Fitting a nanobody to a helical face of cytidine deaminase

An exposed helix poses a mixed chemical problem. A binder has to cover its small nonpolar side chains while giving the polar and charged groups nearby something in return for the water they lose. Here the helix lies near the N-terminus of a cytidine deaminase from Gammaproteobacteria, and the binder is a 122-residue nanobody.

Target sequence: MCDHYPALLTVAKQGAENAYAPYSNFPVGAAILMKDGQIIPGCNVENASYGLGLCAERNALTSAAAQGYKPGDIKELVLYIPHKQMFSPCGACRQFMSEFMAAETPVTATNIDGEKKHWTVAELLPDGFLMPE

Starting nanobody: QVQLQESGGGLVQAGGSLRLSCAASGSLSSINVMGWYRQAPGKEREFVATIDSKGSPDYADSVKGRFTISRDNAKNTVYLQMNSLKPEDTAVYYCAVLELERGLGYRLTEYWGQGTQVTVSS

Predicted starting complex, target first:
């Protein structure tokens, strides 16, 4: 069932309002639905050293880990972009999602106009890095 | 415990209009989403439109431009104005309230109405 999307979008919007984005002025929010029904927000957290910045997706995923959730506990991810332009997750976030989310897990990005793009985690990172045995 | 009271369904000819209403009784958290879902015979329940407590709406692509959602926060009531109705809009329309309570994350509670039939004849 995909009837949790409006709640996820609401949480992602709350995340975007809390974003720390003074250098880009480009806040982004995220929300992840956990298998037990919890919804965990995320937001981008910039740094003057740009390599230290944390995207909204990774912020949400690391927050889930800190709360004791394990890889595979995530049912859905929503990304909210309060701008007219539509963006997809960056490569680092796609690798991070592949580590913590099942291949079939739905990911949705939406912008200020309600335009939506949908993927699974596998679609976002085809032929991704796998840790060698 | 929240209870939902729907009204406004019925039979209408293609191209016509209907207005659905749904009043929520009881206390809601300050962060909530009110909206409408629908289920046609033999199909899964699908999203139609939602509106958050700040008045920001979201619509399914199939209804965008024809349906308008609104809410009255003082009455905890949500409305769906359905214009330019098509036979494909025939379904049971369910009012929903998605209540979010903040903790370490957000806890979601779903409340659903009994549904109201909308039938659009060609």
């Amino acid at each position: 069932m995909c009837d949790h999307y409006p709640a996820l979008l609401t949480v992602a919007k709350q995340g975007a309002e809390n974003a720390y984005a003074p250098y880009s002025n480009f806040p982004v929010g995220a929300a992840i639905l956990m298998k037990d029904g919890q919804i965990i927000p995320g937001c981008n957290v910039e740094n003057a050293s740009y390599g230290l910045g944390l995207c909204a997706e990774r912020n949400a995923l690391t927050s889930a880990a800190a709360q004791g959730y394990k890889p595979g506990d995530i049912k859905e991810l929503v990304l909210y972009i309060p701008h007219k332009q539509m963006f997809s997750p960056c490569g680092a976030c796609r690798q991070f999602m592949s580590e913590f989310m099942a291949a079939e897990t739905p990911v949705t990005a939406t912008n200020i106009d309600g335009e939506k793009k949908h993927w699974t985690v596998a679609e976002l990172l085809p032929d991704g890095f796998l840790m060698p045995e | 415990q929240v209870q939902l009271q729907e009204s406004g369904g019925g039979l209408v000819q293609a191209g016509g209009s209907l207005r659905l209403s749904c009043a929520a009784s009881g206390s809601l958290s300050s962060i909530n989403v009110m909206g409408w879902y629908r289920q046609a015979p033999g199909k899964e329940r699908e999203f139609v439109a939602t509106i958050d407590s700040k008045g920001s709406p979201d619509y399914a692509d199939s209804v965008k431009g024809r349906f308008t959602i609104s809410r009255d926060n003082a009455k905890n009531t949500v409305y769906l104005q359905m214009n330019s109705l098509k036979p494909e809009d025939t379904a049971v329309y369910y009012c929903a309230v998605l209540e979010l309570e903040r903790g370490l994350g957000y806890r979601l509670t779903e409340y659903w109405g009994q549904g109201t039939q909308v039938t659009v004849s060609s």

All structures and binding outcomes here are computed rather than measured. Numbering is sequential along each chain, not by an antibody scheme. Every swap is made in the nanobody, on the best design so far, called the current lead.

Round 1 puts arginine in place of Gly55, a CDR2 residue with no lasting target contact. Relative to the current lead, the swap seems to leave predicted complex formation unaffected. Arginine finds no steady partner either, which probably explains the tie, although the binder's Trp112 now touches target Cys2. The swap is dropped.

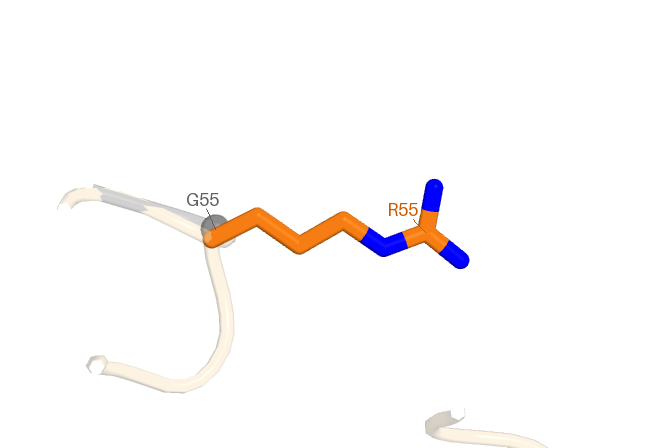
Arginine in place of Gly55, with no target residue near enough to draw; close-ups show old side chains gray, new ones orange and target residues blue. Here and below, any dashes link polar atoms that lie close in one sampled model; the text counts only contacts that most of the models share.

Round 2 tries tyrosine in place of Leu100, which lies in CDR3 against target Ala7, Thr10 and Val11. The computed verdict is greatly reduced binding, and leucine stays. No reliable complex emerges, so the new contacts are unknown. The longer, rigid tyrosine may not fit against the helix.

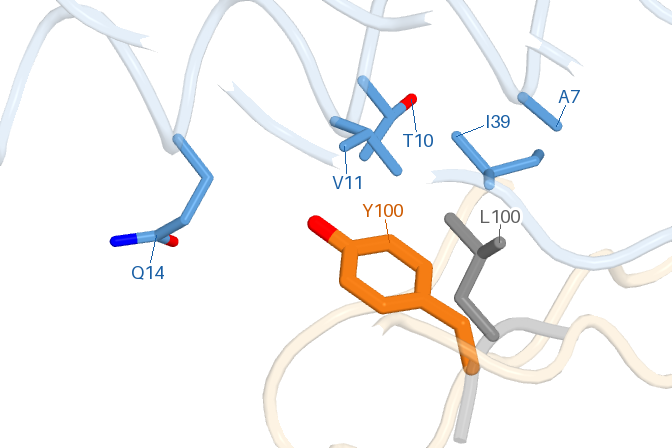
Tyrosine in place of Leu100, with target Ala7, Thr10 and Val11.

Round 3 puts lysine in place of Tyr106. This CDR3 residue rests on target Val11 and Pro41, and its backbone hydrogen-bonds to that of target Ile39. Predicted affinity declines steeply from the current lead, which stands. The variant has no dependable binding geometry. Lysine has the same backbone groups, but its flexible, charged side chain is probably a poor cover for a nonpolar patch.

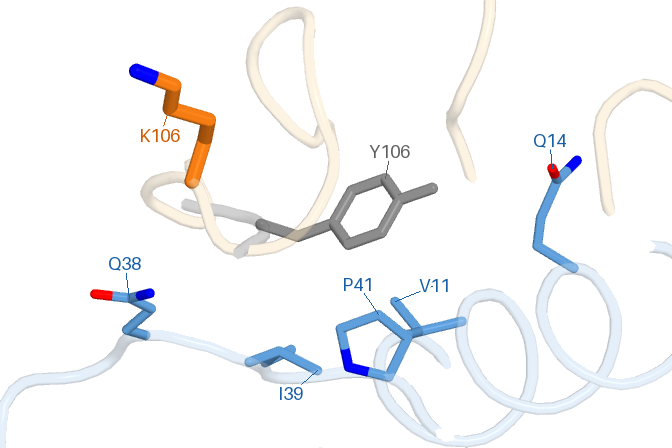
Lysine in place of Tyr106, with target Val11, Ile39 and Pro41.

Round 4 combines glutamine in place of Lys54, methionine in place of Leu98, alanine in place of Leu100 and tyrosine in place of Arg107. Lys54 forms a salt bridge with target Glu17, the leucines cover target Pro6, Ala7, Thr10 and Val11, and Arg107 grazes target Gln38. Once these swaps are made, the modelled interaction is severely undermined, and none is kept. The binder cannot be placed reliably. Lost nonpolar coverage at position 100 is one possible cause among several.

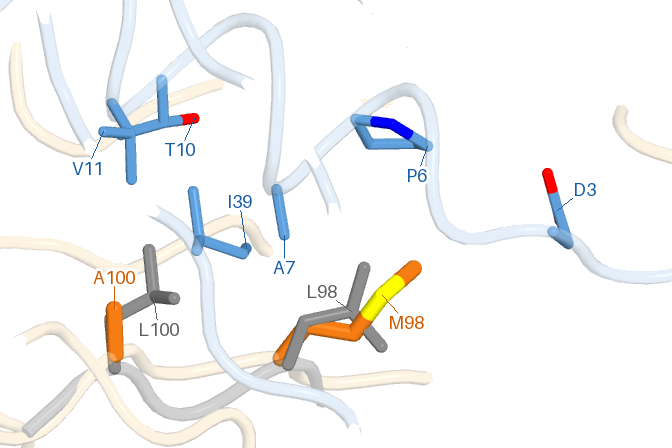
Methionine in place of Leu98 and alanine in place of Leu100, with target Pro6, Ala7, Thr10 and Val11.

Round 5 tries glutamine in place of Ser56, a CDR2 residue hydrogen-bonded to target Lys13. The variant roughly keeps its predicted affinity, and serine stays. Glutamine only brushes the lysine, suggesting that this hydrogen bond contributes little.

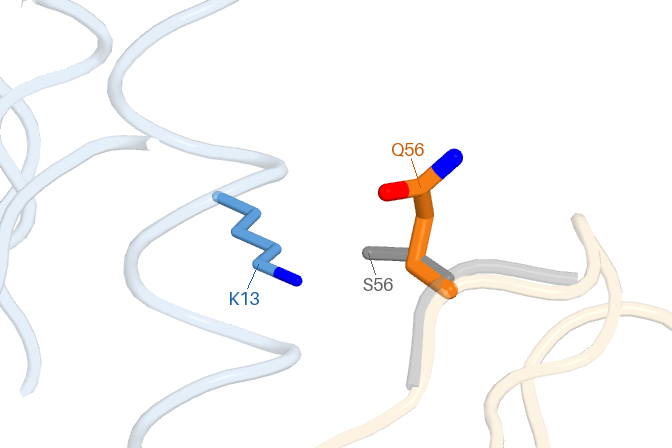
Glutamine in place of Ser56, with target Lys13.

Round 6 puts phenylalanine in place of CDR3's Leu104, whose backbone hydrogen-bonds to target Gln67. The binder's modelled hold is about the same, so the current lead remains. The bond disappears while the ring settles against target Ile40 and Gln67, perhaps an even trade.

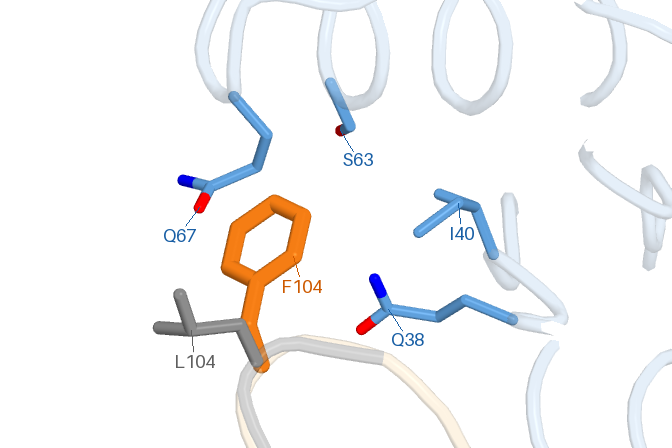
Phenylalanine in place of Leu104, with target Ile40 and Gln67.

Round 7 tries aspartate in place of Glu110, a CDR3 residue hydrogen-bonded to target His4. Relative to the current lead, the swap is predicted to favor complex formation, and it is carried forward. Aspartate keeps the bond, and three framework contacts appear: Tyr37 with target Pro6, Phe47 with target Tyr5, and a salt bridge from Arg45 to target Asp3. Being one methylene shorter, aspartate may let the framework sit closer.

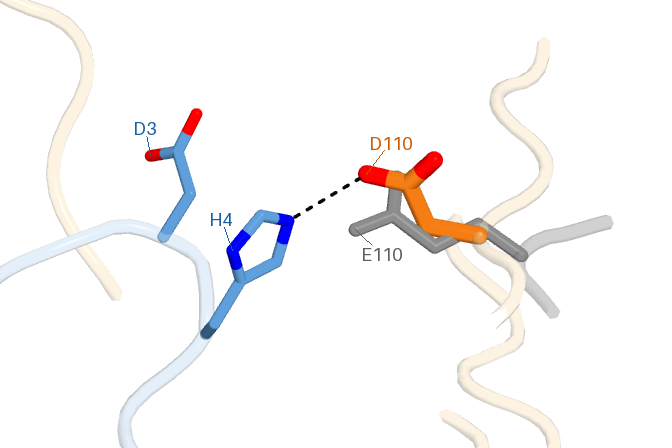
Aspartate in place of Glu110, with target Asp3 and His4.

Round 8 brings threonine in place of Val33, alanine in place of Ser56, tryptophan in place of Tyr106 and methionine in place of Leu108. Val33, in CDR1, touches target Pro6, and Ser56 bonds to target Lys13. Tyr106 by now also hydrogen-bonds to target Gln14, while Leu108 lies against target His4, Ala7 and Ile39. The computed verdict is reduced binding, and the set is discarded. Thr33 bonds to target Thr10, but Trp106 lacks the bond to target Gln14, Met108 leaves target Ile39, and the binder's Arg45 loses its salt bridge. Such losses may outweigh the gains, though no single swap can be blamed.

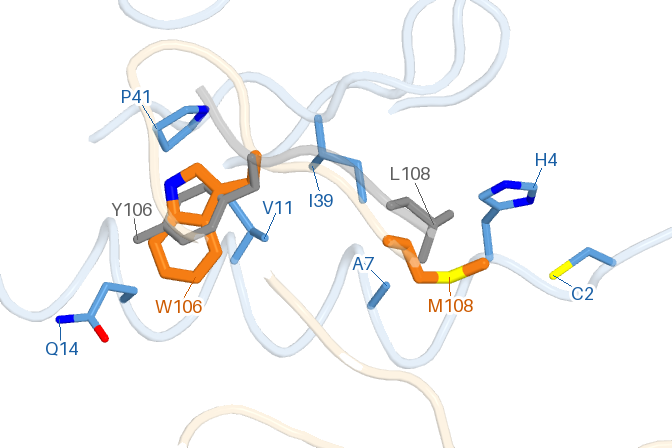
Tryptophan in place of Tyr106 and methionine in place of Leu108, with target His4, Val11, Gln14 and Ile39.

Round 9 puts tyrosine in place of both Asp58 and Arg102, tryptophan in place of Tyr59 and phenylalanine in place of Tyr106. Asp58 touches target Leu9 and pairs with target Lys116, which also bonds to the backbone of the binder's Tyr59. Arg102 and Tyr106 both bond to target Gln14. Predicted affinity declines, so the current lead stands. Phe106 preserves the ring packing, but both bonds to the glutamine vanish. Tyr58 offers the lysine a hydrogen bond instead of a salt bridge, Trp59 makes no steady contact, and Arg45 again parts from target Asp3. Poorer polar pairing is a plausible cause.

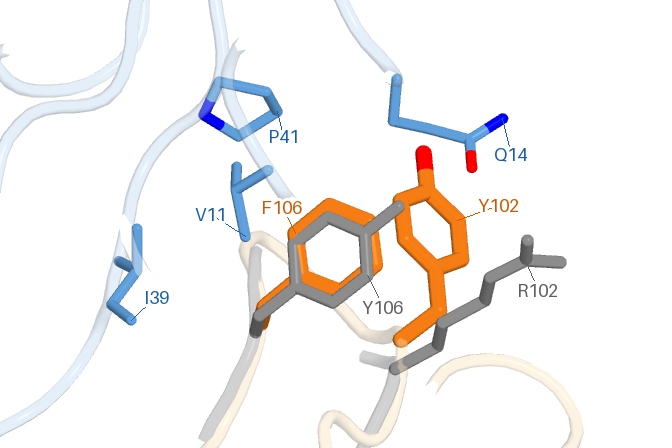
Phenylalanine in place of Tyr106 and tyrosine in place of Arg102, with target Val11, Gln14 and Pro41.

Round 10 puts arginine in place of both Lys54 and Gly55, asparagine in place of Leu104 and isoleucine in place of Leu108. In the current lead, Lys54 only grazes target Glu17 and Leu104 only grazes target Gln67. Gly55 has no partner, and Leu108 covers target His4, Ala7 and Ile39. Once these swaps are made, the modelled interaction is strengthened, and all four are carried forward. Arg54 forms a salt bridge with the glutamate and the backbone of Asn104 bonds to the glutamine, while Arg55 stays free and Ile108 keeps leucine's contacts. Arginine's longer reach at position 54 may help, but its effect is not isolated.

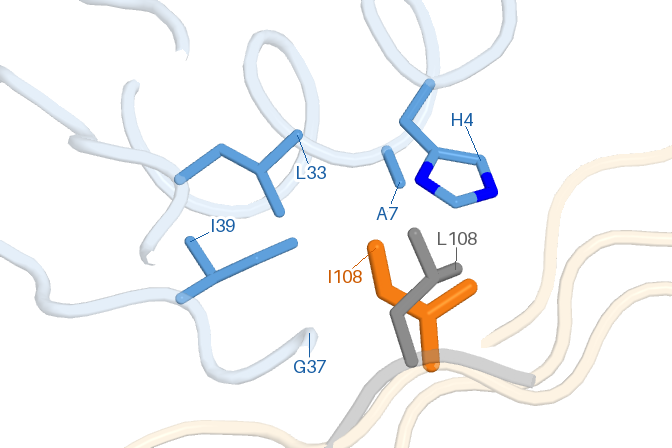
Isoleucine in place of Leu108, with target His4, Ala7 and Ile39.

Round 11 combines phenylalanine in place of Arg54, glutamate in place of Tyr59, serine in place of Leu100 and lysine in place of Gly105. The first three meet the target at Glu17, Lys116 and the helix face respectively, and Gly105 skims target residues 38 to 41 and Gln67. The variant loses a great deal of predicted affinity and is dropped. No trustworthy arrangement emerges. A lost salt bridge, lost nonpolar coverage or crowding at position 105 could each contribute.

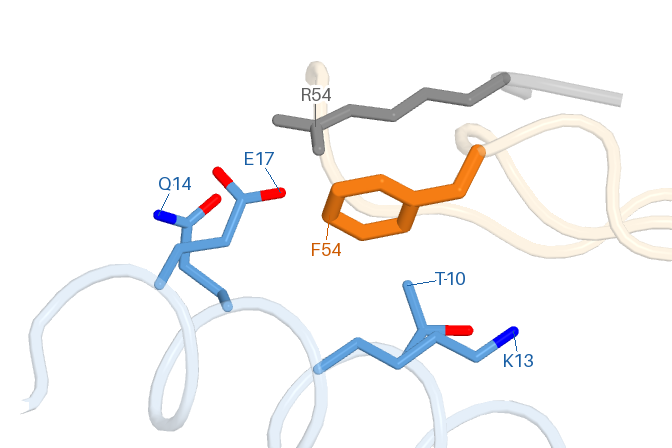
Phenylalanine in place of Arg54, with target Lys13 and Glu17.

Round 12 tries isoleucine in place of both Thr50 and Arg107, serine in place of Asp58 and glutamine in place of Tyr106. Thr50 touches target Pro6, Arg107 has no steady partner, Asp58 pairs with target Lys116, and Tyr106 covers target Val11 and Pro41. The binder's predicted hold is far weaker, and the current lead stays. The binding geometry is uncertain, but removing the ring at position 106 echoes round 3.

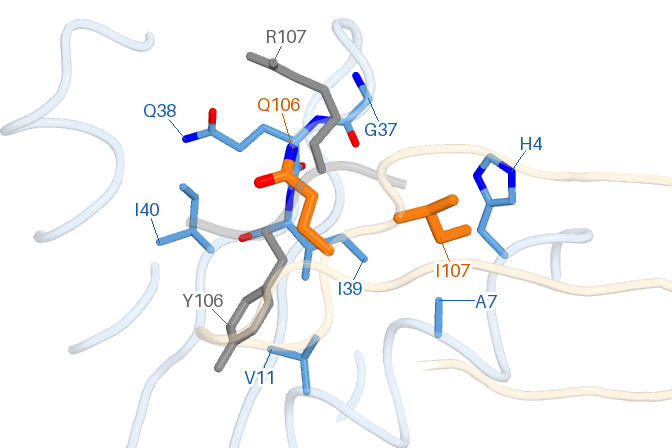
Glutamine in place of Tyr106 and isoleucine in place of Arg107, laid onto the earlier design's pose, with target Val11, Gln38 and Ile39.

Round 13 brings arginine in place of Asp58, asparagine in place of Gly105, leucine in place of Tyr106 and lysine in place of Arg107. Asp58 pairs with target Lys116, Gly105 and Tyr106 run along the target strand bearing Ile39, and Arg107 is unengaged. Relative to the current lead, the set is predicted to strongly disfavor complex formation, and it is discarded. With no reliable complex, reasons are tentative: Arg58 may repel the target lysine, and leucine may be an inadequate substitute for a flat ring.

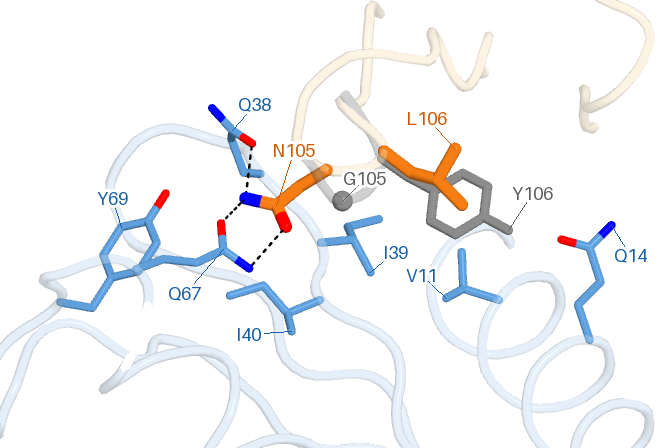
Leucine in place of Tyr106 and asparagine in place of Gly105, with target Val11, Ile39 and Gln67.

Round 14 puts leucine back in place of Ile108, which touches target His4, Ala7 and Ile39. The computed verdict is essentially unchanged binding, and isoleucine stays. Both isomers meet the same residues, so the gain in round 10 probably arises elsewhere.

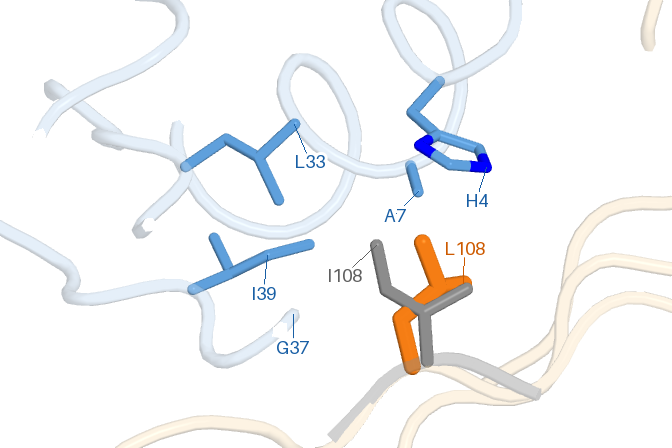
Leucine in place of Ile108, with target His4, Ala7 and Ile39.

Round 15 combines glutamate in place of both Arg54 and Asp110, asparagine in place of Ser56 and tyrosine in place of Leu98. Arg54 pairs with target Glu17, Asp110 now only brushes target His4, Ser56 bonds to target Lys13, and Leu98 covers target Pro6 and Ala7. Predicted affinity falls far below that of the current lead, and nothing is kept. Tyr98 retains the packing and bonds to the backbone of target Asp3, and Glu110 bonds to the histidine. However, Asn56 hardly reaches the lysine, and Glu54 sets a negative charge beside target Glu17. That repulsion is a likely contributor, along with the reversal of round 7.

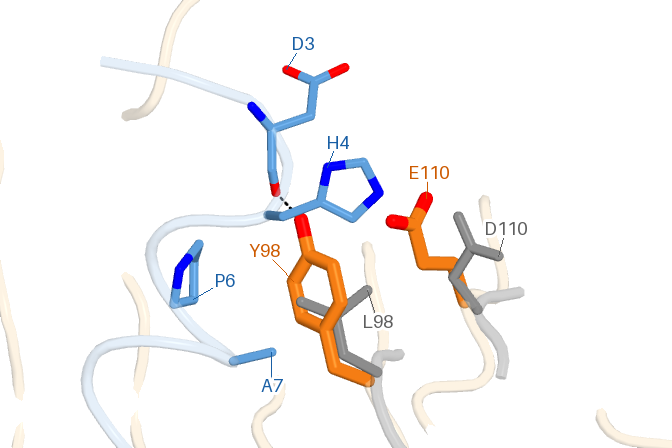
Tyrosine in place of Leu98 and glutamate in place of Asp110, with target Asp3, His4, Pro6 and Ala7.

The best design overall comes from round 10 and differs from the start by Arg54, Arg55, Asn104, Ile108 and Asp110. Its predicted binding is far better than the starting nanobody's, with moderate confidence in the modelled interface.

Final nanobody: QVQLQESGGGLVQAGGSLRLSCAASGSLSSINVMGWYRQAPGKEREFVATIDSRRSPDYADSVKGRFTISRDNAKNTVYLQMNSLKPEDTAVYYCAVLELERGNGYRITDYWGQGTQVTVSS

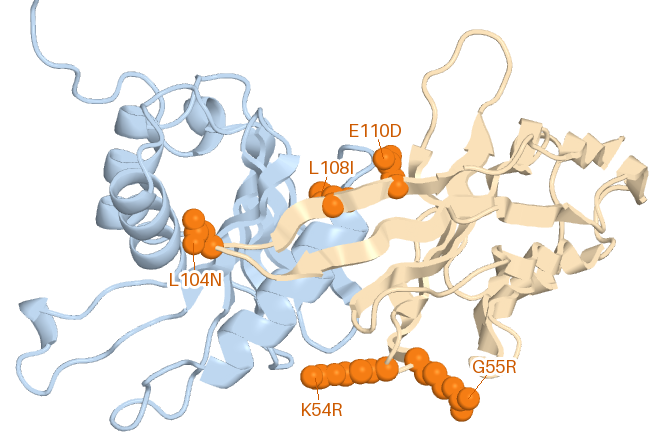
The final complex, with the target pale blue, the binder pale orange and side chains that differ from the start as orange spheres.

The predictions favor a nonpolar center, with binder Leu98 and Leu100 on the helix, leucine or isoleucine at 108, and tyrosine at 106, which combines ring packing with hydrogen bonds to target Gln14 and Ile39. Around it they favor complementary charges: Arg54 facing target Glu17, Asp58 facing target Lys116, and Arg45 facing target Asp3. They prefer the shorter acid at binder position 110, which comes with added packing by framework Tyr37 and Phe47. Binder positions 55, 56 and 104 tolerate the single swaps tried. The clearest things to avoid are tyrosine at 100 and lysine at 106. On the less direct evidence of combined swaps, the predictions also argue against shrinking Leu100, putting other nonaromatic residues at 106, and facing target Glu17 or Lys116 with a like charge.